The target is an S1C family serine protease from Anaerotignum.

Target sequence: VAQDLLEDGTVTTPYIGIMGTSITSENVSLYKLPVGALIVEVTEGGPAAQAGIQAGDIITEFNGKTVMDMDSLSELVKETEIGQTVSVHIIRNGEKGMDLQLTIQDKNA

Starting binder sequence: MSEEIKEKVKELVSIIEAIESGVPDPTSVLPILVAAYAIVKAVAEVDEEIAKLLKEISGDDDDDENTKEIDIDKLIELLKELRKKLLEGE

Computed backbone of the complex, before any changes:
């Protein structure tokens, strides 16, 4: 039976379907970019794409918690459950941020 | 590799170098970084050497990560190496 694992009977990997890079003041300090995770690619049909996240967006909050880099984003995603809908705060085109709703999928589904 | 891709690589590196030298640039750096990744990925589809380098800098040392990451500085270095390769070989 599947109860040998922590979550359910299978190995699941919560994911949001993005390729990103960490924005720190060290790399782009002259332009005062927001600290966060810059999205450079969104998996077509994945959770981020369905939520309306696009390349060029900077994720600054995920599930009510601050995103400072890709490592912190990855850790927050690991804390979610498959099928959970979370709020994601992004900055797009240097404008005021917006909140999007993202539903977590299994990377292996 | 098409001449259009070669020209885009040269253009992007020139813009990045201007930013690094402190020249004021009214253009956001974000579109430049997104474009840099897109062009390197496109080249990687037809150049195995670039594909290997891209894989090495994109955090594939842990394929089980729920997000993929690429380092800004390494992406810029790869783009500069690509320009150098294109100018020297073609």
């Amino acid at each position: 039976v599947a109860q040998d694992l922590l979550e359910d009977g299978t190995v699941t990997t919560p994911y949001i379907g993005i390729m990103g890079t960490s924005i720190t003041s060290e790399n782009v300090s002259l332009y005062k970019l927001p600290v966060g995770a810059l999205i450079v690619e969104v998996t077509e049909g994945g959770p981020a794409a369905q939520a309306g996240i696009q390349a060029g967006d900077i994720i600054t909050e995920f599930n009510g918690k601050t995103v400072m880099d890709m490592d912190s984003l990855s850790e927050l995603v690991k804390e979610t459950e498959i099928g959970q809908t979370v709020s994601v705060h992004i900055i797009r085109n240097g404008e005021k941020g917006m909140d999007l709703q993202l539903t977590i999928q299994d990377k292996n589904a | 590799m098409s001449e259009e891709i070669k020209e885009k690589v040269k253009e992007l590196v020139s813009i990045i170098e201007a930013i690094e030298s402190g020249v004021p640039d009214p253009t956001s750096v974000l579109p430049i970084l997104v474009a840099a990744y897109a062009i390197v990925k496109a080249v990687a589809e037809v150049d195995e050497e670039i594909a290997k380098l891209l894989k090495e800098i994109s955090g594939d040392d842990d394929d089980d990560e729920n997000t993929k990451e690429i380092d800004i500085d390494k992406l810029i270095e790869l783009l500069k190496e690509l320009r150098k390769k294109l100018l020297e070989g073609e």

All structures and effects on binding described here are computational predictions, not laboratory measurements.

## Variant 1

Mutating V to K at position 29 and D to L at position 71 gives a predicted binder far poorer than the parent sequence, here the starting design. Binder V29, in helix 2, rests against target Y31 and L33, while binder loop residue D71 only grazes target T21. The variant cannot be placed reliably on the target. A charged lysine may suit the hydrophobic patch poorly, although neither mutation is tested alone.

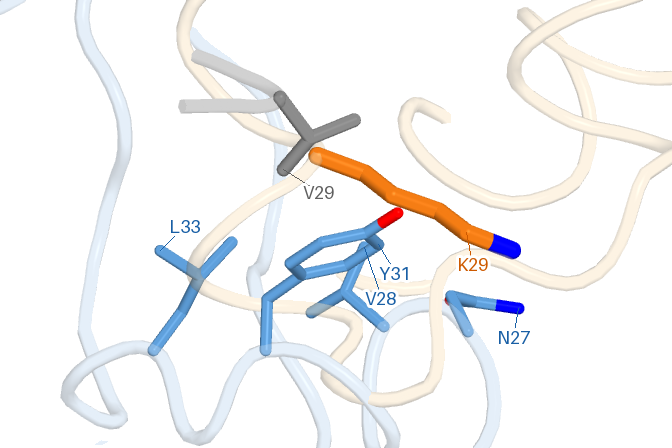
V to K at position 29, overlaid on the parent pose, with the old side chain gray, the new one orange and target N27, V28, Y31 and L33 blue. Dashes in these pictures mark polar contacts in a single prediction; a bond that most other predictions lack is treated as absent in the text.

## Variant 2

Relative to the parent sequence, D to N at position 25 with D to E at position 73 is predicted to leave complex formation essentially unaffected. Binder loop position 25 makes no persistent contact in either form. In helix 4, binder E73 loses the hydrogen bond that aspartate makes to target N27, while binder T67 gains contact with target L73. The lost bond appears dispensable or compensated.

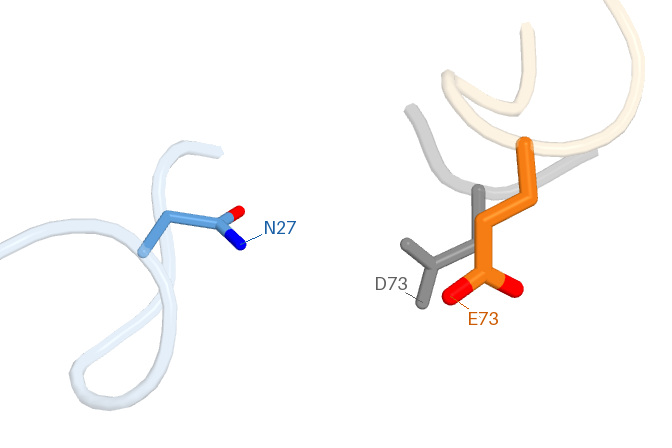
D to E at position 73, shown with target N27.

## Variant 3

If we introduce T to S at position 67 and K to H at position 68, we expect looser binding. Binder loop residue T67 lies against target I16 and I18, and binder strand residue K68 pairs its backbone with target I18 and G20 while touching M19. No dependable pose emerges for the variant. Loss of the threonine methyl group or addition of the histidine ring could unsettle this pairing.

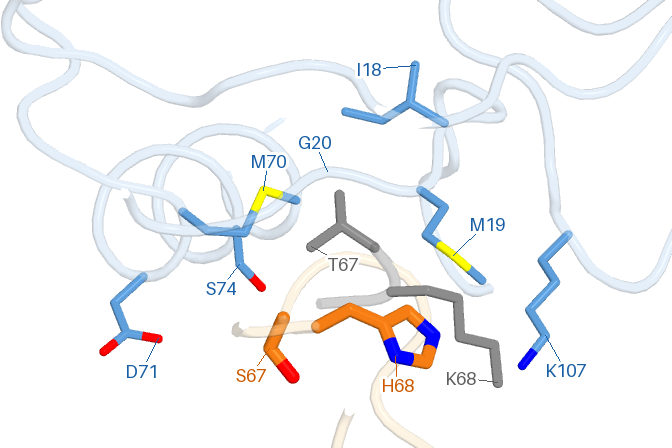
T to S at position 67 and K to H at position 68, with target I18, M19, G20 and M70.

## Variant 4

Here I to L at position 19 and K to R at position 41 are examined. Predicted binding is about the same. In binder helix 1, L19 gives up the contact of isoleucine with target Y31. In helix 2, binder R41 loses packing against target E41 but retains the salt bridge, suggesting that either positive side chain serves.

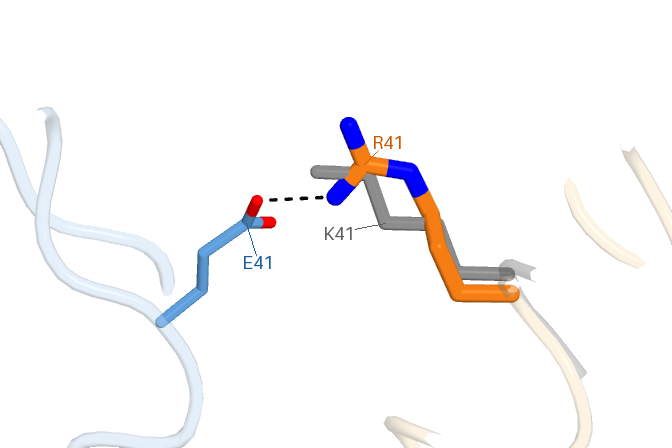
K to R at position 41, shown with target E41.

## Variant 5

With V to I at position 29, Y to Q at position 37 and E to D at position 69, modelled binding deteriorates sharply. In the parent sequence, V29 meets target Y31 and L33, and Y37 of helix 2 covers target M19, V40 and E41, hydrogen bonding to the last. Binder strand residue E69 bonds to target S22 and touches M70. The variant's placement is uncertain. Losing the broad aromatic surface is one plausible cause among the three mutations.

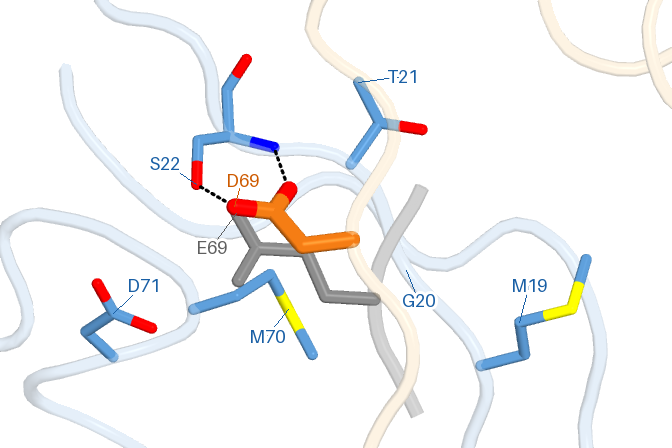
E to D at position 69, with target S22, M70 and D71.

## Variant 6

Mutating N to G at position 66 and I to L at position 72 gives a better predicted binder than the parent sequence. Binder N66 contacts target Y15 and V77 and hydrogen bonds to S74, whereas glycine only skims target T13 through G17. In helix 4, binder L72 keeps its backbone bond and packing with target T21 but exchanges target N27 for Y31. A more flexible loop or a better hydrophobic match could explain the gain. Both mutations are carried forward.

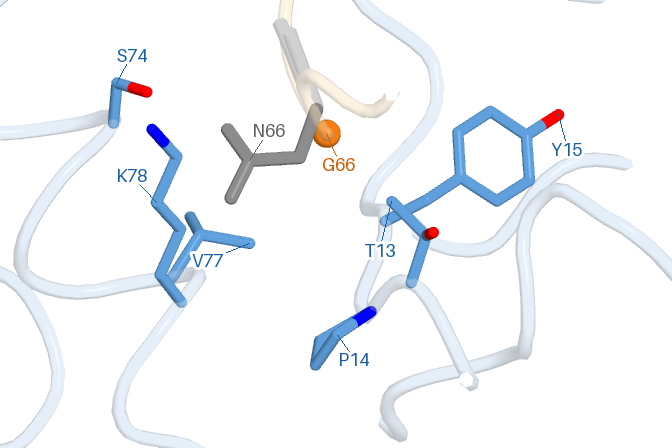
N to G at position 66, with target Y15, S74 and V77.

## Variant 7

Relative to the new parent sequence, E to Y at position 65 with T to G at position 67 seems to leave predicted complex formation unchanged. Binder loop residue E65 bonds to target S74 and K107 and forms a salt bridge with K78. Tyrosine instead lies across target T13, P14, S74, V77 and K78. Binder G67 largely abandons target I16 and I18, so gains and losses may cancel.

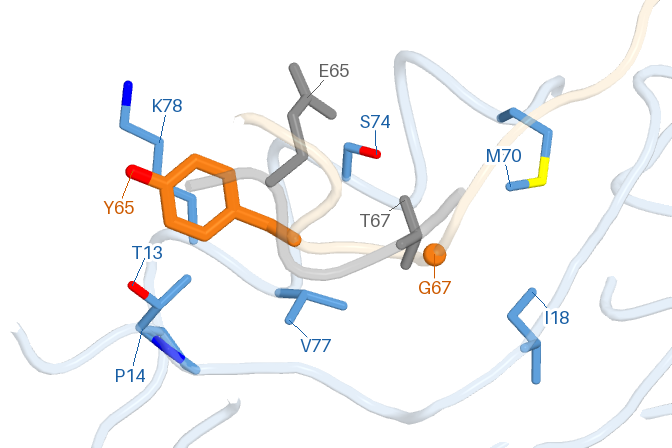
E to Y at position 65 and T to G at position 67, with target P14, I18, S74, V77 and K78.

## Variant 8

Introducing T to Y at position 67 and L to M at position 72 is expected to loosen binding. Binder Y67 leaves target I16 and I18 for M70 and S74, hydrogen bonding to the serine. Binder M72 retains target T21 and Y31 and also reaches N27 and L33. The added contacts bring no net benefit, perhaps because tyrosine is too bulky for the site threonine occupies.

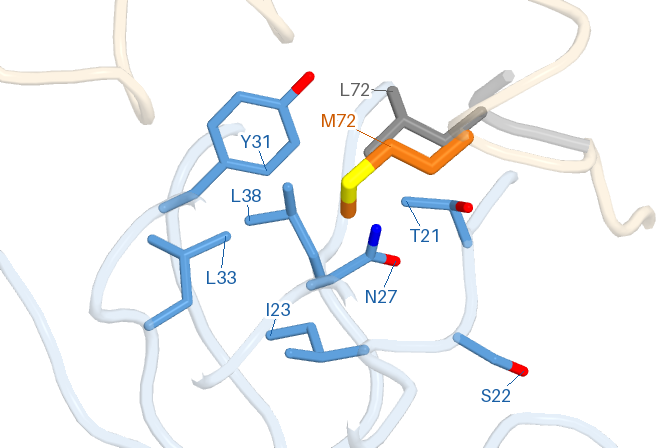
L to M at position 72, with target T21, N27, Y31 and L33.

## Variant 9

Here I to L at position 19 is combined with E to P at position 69. Predicted binding is greatly diminished. In the parent sequence, I19 touches target Y31 and E69 engages target S22 and M70, but the variant adopts no trustworthy pose. Because L19 is tolerated in variant 4, proline is the likelier cause: its constrained backbone could distort the binder strand between the target-paired residues 68 and 70.

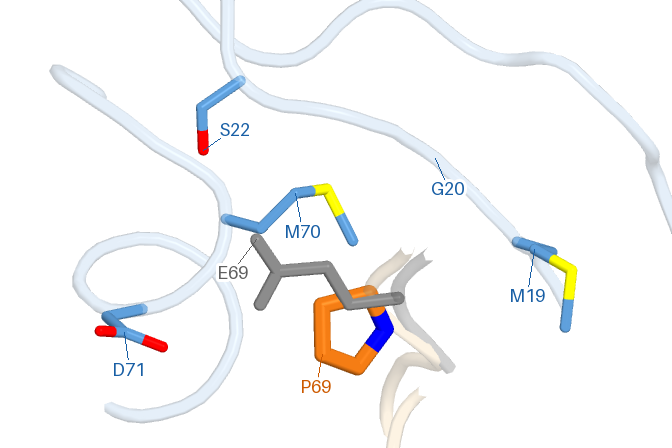
E to P at position 69, with target G20, S22, M70 and D71.

## Variant 10

For the variant with I to L at position 19 and K to H at position 68, computed binding deteriorates. Binder L19 again loses target Y31, while binder H68 preserves the backbone pairing with target I18 and G20 and the contact with M19. Histidine also occurs in the poorer variant 3, which casts suspicion on it, although its contacts reveal no defect.

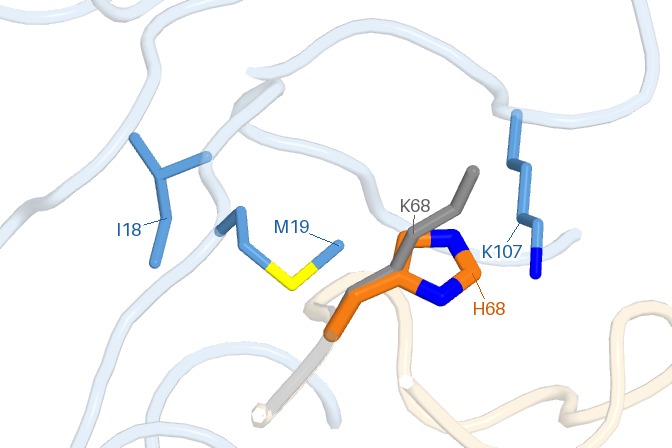
K to H at position 68, with target I18, M19 and K107.

## Variant 11

Mutating V to A at position 34, E to N at position 65 and K to R at position 68 gives a binder predicted to be on par with the parent sequence. Binder A34, in helix 2, still reaches target A55, and binder R68 maintains the strand pairing. Binder N65 lacks the salt bridge to target K78 but bonds to S74 and touches V77. Elsewhere, binder E20 gains target L30 and Y31, and binder Y37 loses its hydrogen bond to target E41. These exchanges appear to balance.

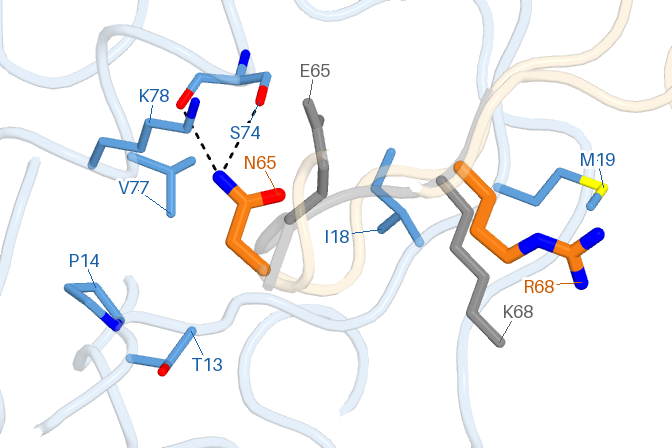
E to N at position 65 and K to R at position 68, with target I18, M19, S74, V77 and K78.

## Variant 12

Relative to the parent sequence, P to A at position 24 with I to V at position 70 is predicted to favor complex formation. Binder loop position 24 has no lasting target contact, and strand residue V70 reproduces the contacts of isoleucine with target M19, G20 and T21. Binder P26 gains target Y31, while binder Y37 loses its bond to target E41 and binder E65 its bonds to target S74 and K78. These changes do not readily explain the improvement. Both mutations enter the parent sequence.

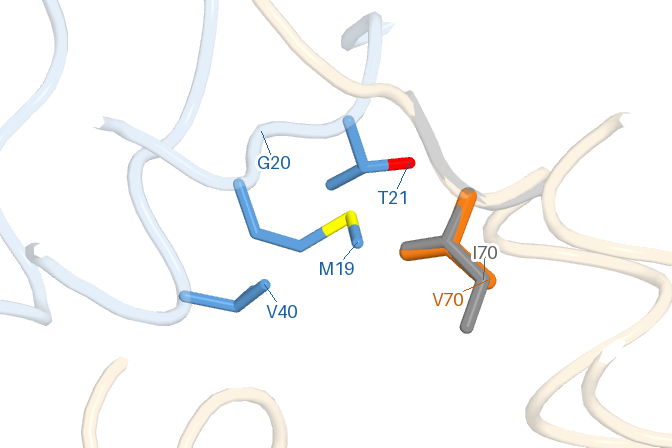
I to V at position 70, with target M19, G20, T21 and V40.

## Variant 13

If we introduce L to A at position 30 and E to K at position 69, we expect tighter binding. Binder E69 sits near the similarly charged target D71. Lysine forms a salt bridge there, keeping the contact with target M70 but losing the bond to S22. In helix 2, binder A30 trades target L33, L38 and I58 for G56, and binder D25 gains a salt bridge to target K32. Turning repulsion into attraction plausibly helps, although that effect is not isolated. Both mutations are retained.

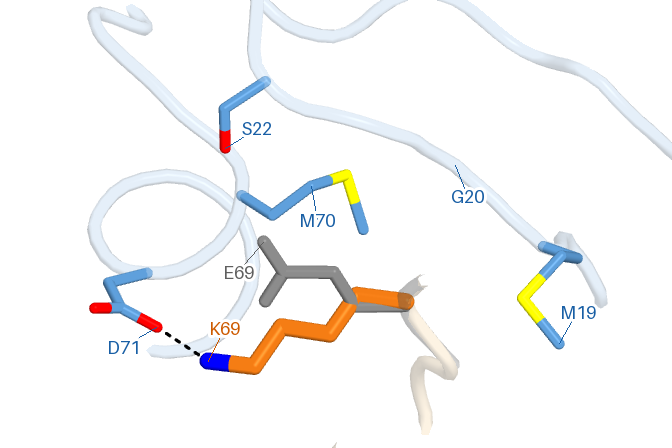
E to K at position 69, with target S22, M70 and D71.

## Variant 14

Here I to L at position 19 and T to V at position 67 are examined. Modelled binding is essentially unaffected. Binder position 19 only brushes the target before and after. Binder V67, with a methyl in place of the threonine hydroxyl, extends its contacts from target I16 to I18, M70, L73 and S74. Despite this broader packing, the parent sequence stands.

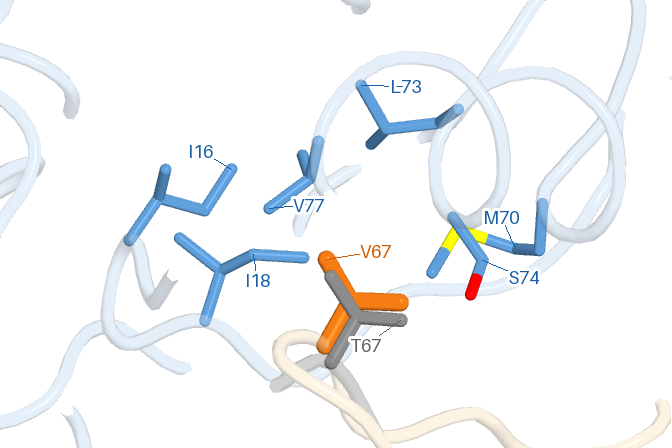
T to V at position 67, with target I16, I18, M70, L73 and S74.

## Variant 15

With S to K at position 21, T to A at position 27 and T to V at position 67, predicted binding improves. Binder V67 again occupies the largely hydrophobic site around target I16, I18 and L73. Binder positions 21 and 27, in helices 1 and 2, make no stable target contact. Nearby, binder I19 regains target Y31, binder V29 and A30 meet target L33, and the salt bridge to target K32 disappears. Since V67 brings no net gain in variant 14, the helix mutations may contribute indirectly. All three are carried forward.

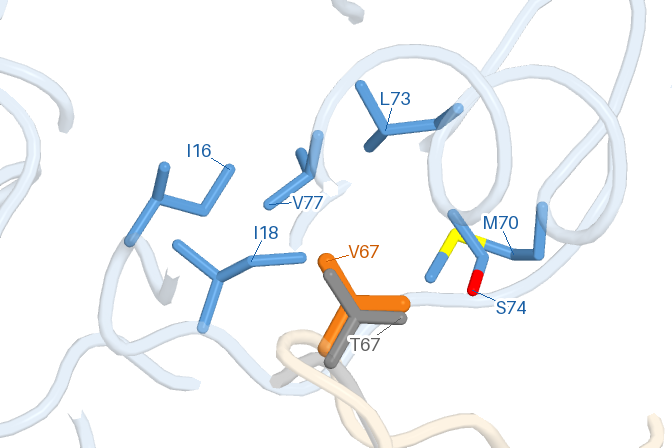
T to V at position 67, among target I16, I18, M70, L73, S74 and V77.

## Variant 16

Mutating D to W at position 64 and L to H at position 72 gives a far poorer predicted binder than the parent sequence. Binder loop residue D64 scarcely reaches target T13, whereas binder L72 sits against target T21 and Y31. No reliable complex is obtained. Polar histidine may fit the leucine site badly, though a bulky tryptophan could also disturb the loop.

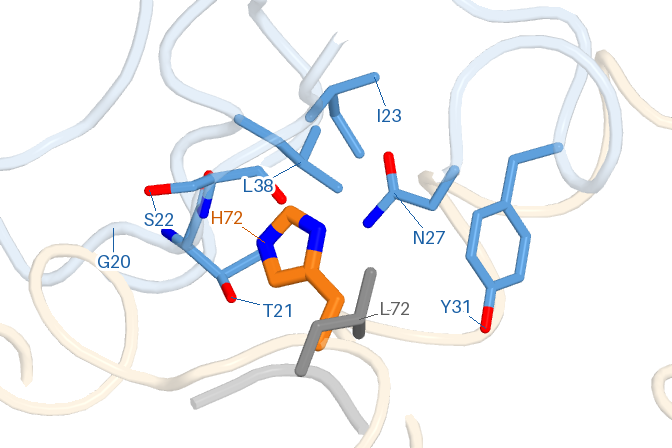
L to H at position 72, overlaid on the parent pose, with target T21, N27 and Y31.

## Variant 17

Relative to the parent sequence, V to A at position 29, D to S at position 64 and D to A at position 71 are predicted to strongly disfavor complex formation. Binder A29 still touches target Y31 and L33, and binder positions 64 and 71 remain peripheral. However, binder A30 loses target L33, binder V67 loses target M70, and binder G66 shifts its backbone pairing from target I16 to G17. A smaller residue at 29 may alter how the binder seats, but binder D71, also replaced in variant 1, could matter too.

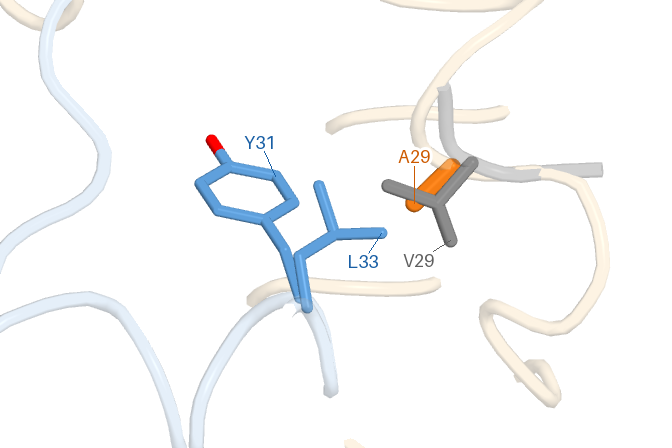
V to A at position 29, with target Y31 and L33.

## Variant 18

Introducing E to D at position 65 and K to H at position 68 is expected to loosen binding. The shorter binder D65 keeps a bond to target S74, loses K78 and K107, and pairs its backbone with target I16. Binder G66 shifts to target G17 and I18. Binder H68 retains its contacts, but binder V67 and V70 lose target M70 and M19, respectively. Either the rearranged loop or the recurring histidine may be responsible.

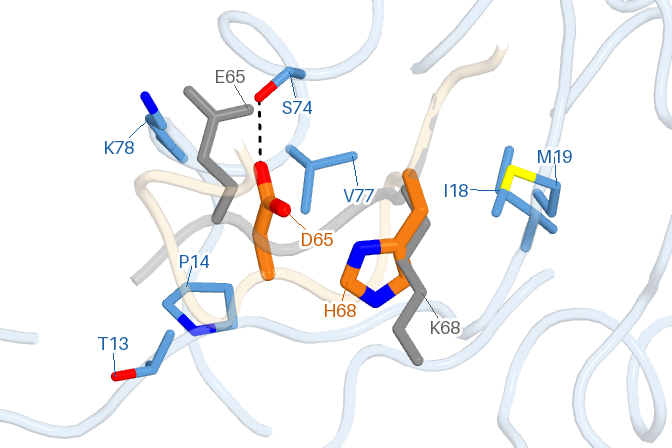
E to D at position 65 and K to H at position 68, with target I18, M19, S74 and K78.

## Variant 19

Here I to V at position 19, E to M at position 20 and E to R at position 65 are examined. Computed binding is diminished. In helix 1, binder V19 and M20 preserve contacts with target Y31 and L30, respectively. Binder R65 loses the bonds to target S74, K78 and K107. Tyrosine and asparagine are tolerated here without the salt bridge, so arginine may fare worse because it offers little replacement contact and brings positive charge near target K78.

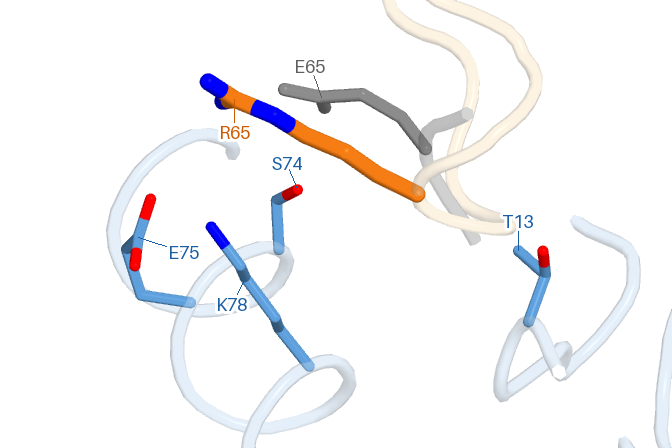
E to R at position 65, with target T13, S74, E75 and K78.

## Final design and interface preferences

Variant 15 is the best design overall, with a confidently modelled interface and far better predicted binding than the start. It carries K21, A24, A27, A30, G66, V67, K69, V70 and L72.

Final binder sequence: MSEEIKEKVKELVSIIEAIEKGVADPASVAPILVAAYAIVKAVAEVDEEIAKLLKEISGDDDDDEGVKKVDLDKLIELLKELRKKLLEGE

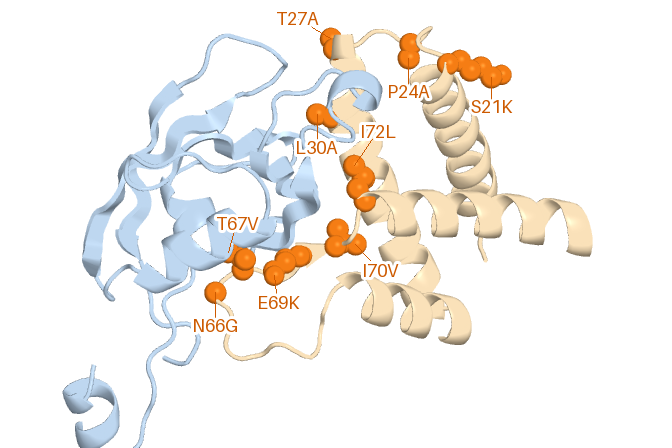
The final complex, with the target pale blue, the binder pale orange and side chains that differ from the start as orange spheres.

The predictions favor an extended binder segment whose backbone, at positions 66, 68, 70 and 72, hydrogen bonds along target I16, I18, G20 and T21. Side-chain preferences are inferences, since the mutations always occur in combination. The favored segment has glycine at 66, a compact hydrophobic residue at 67 facing target I16, I18 and L73, and lysine or arginine at 68. It continues with a positive charge at 69 opposite target D71, valine at 70 against target M19, and leucine at 72 against target Y31. Glutamate at binder position 65 complements target S74 and K78, although tyrosine and asparagine are tolerated.

Binder helix 2 supplies much of the remaining interface. Here the predictions favor valine at 29 against target Y31 and L33, nonpolar residues at 30, 33 and 34, tyrosine at 37 over target M19 and V40, and a positive residue at 41 beside target E41.

The disfavored binder variants are those that replace V29, Y37 or D71, or that carry aspartate or arginine at 65, serine or tyrosine at 67, histidine at 68, proline or aspartate at 69, or histidine or methionine at 72.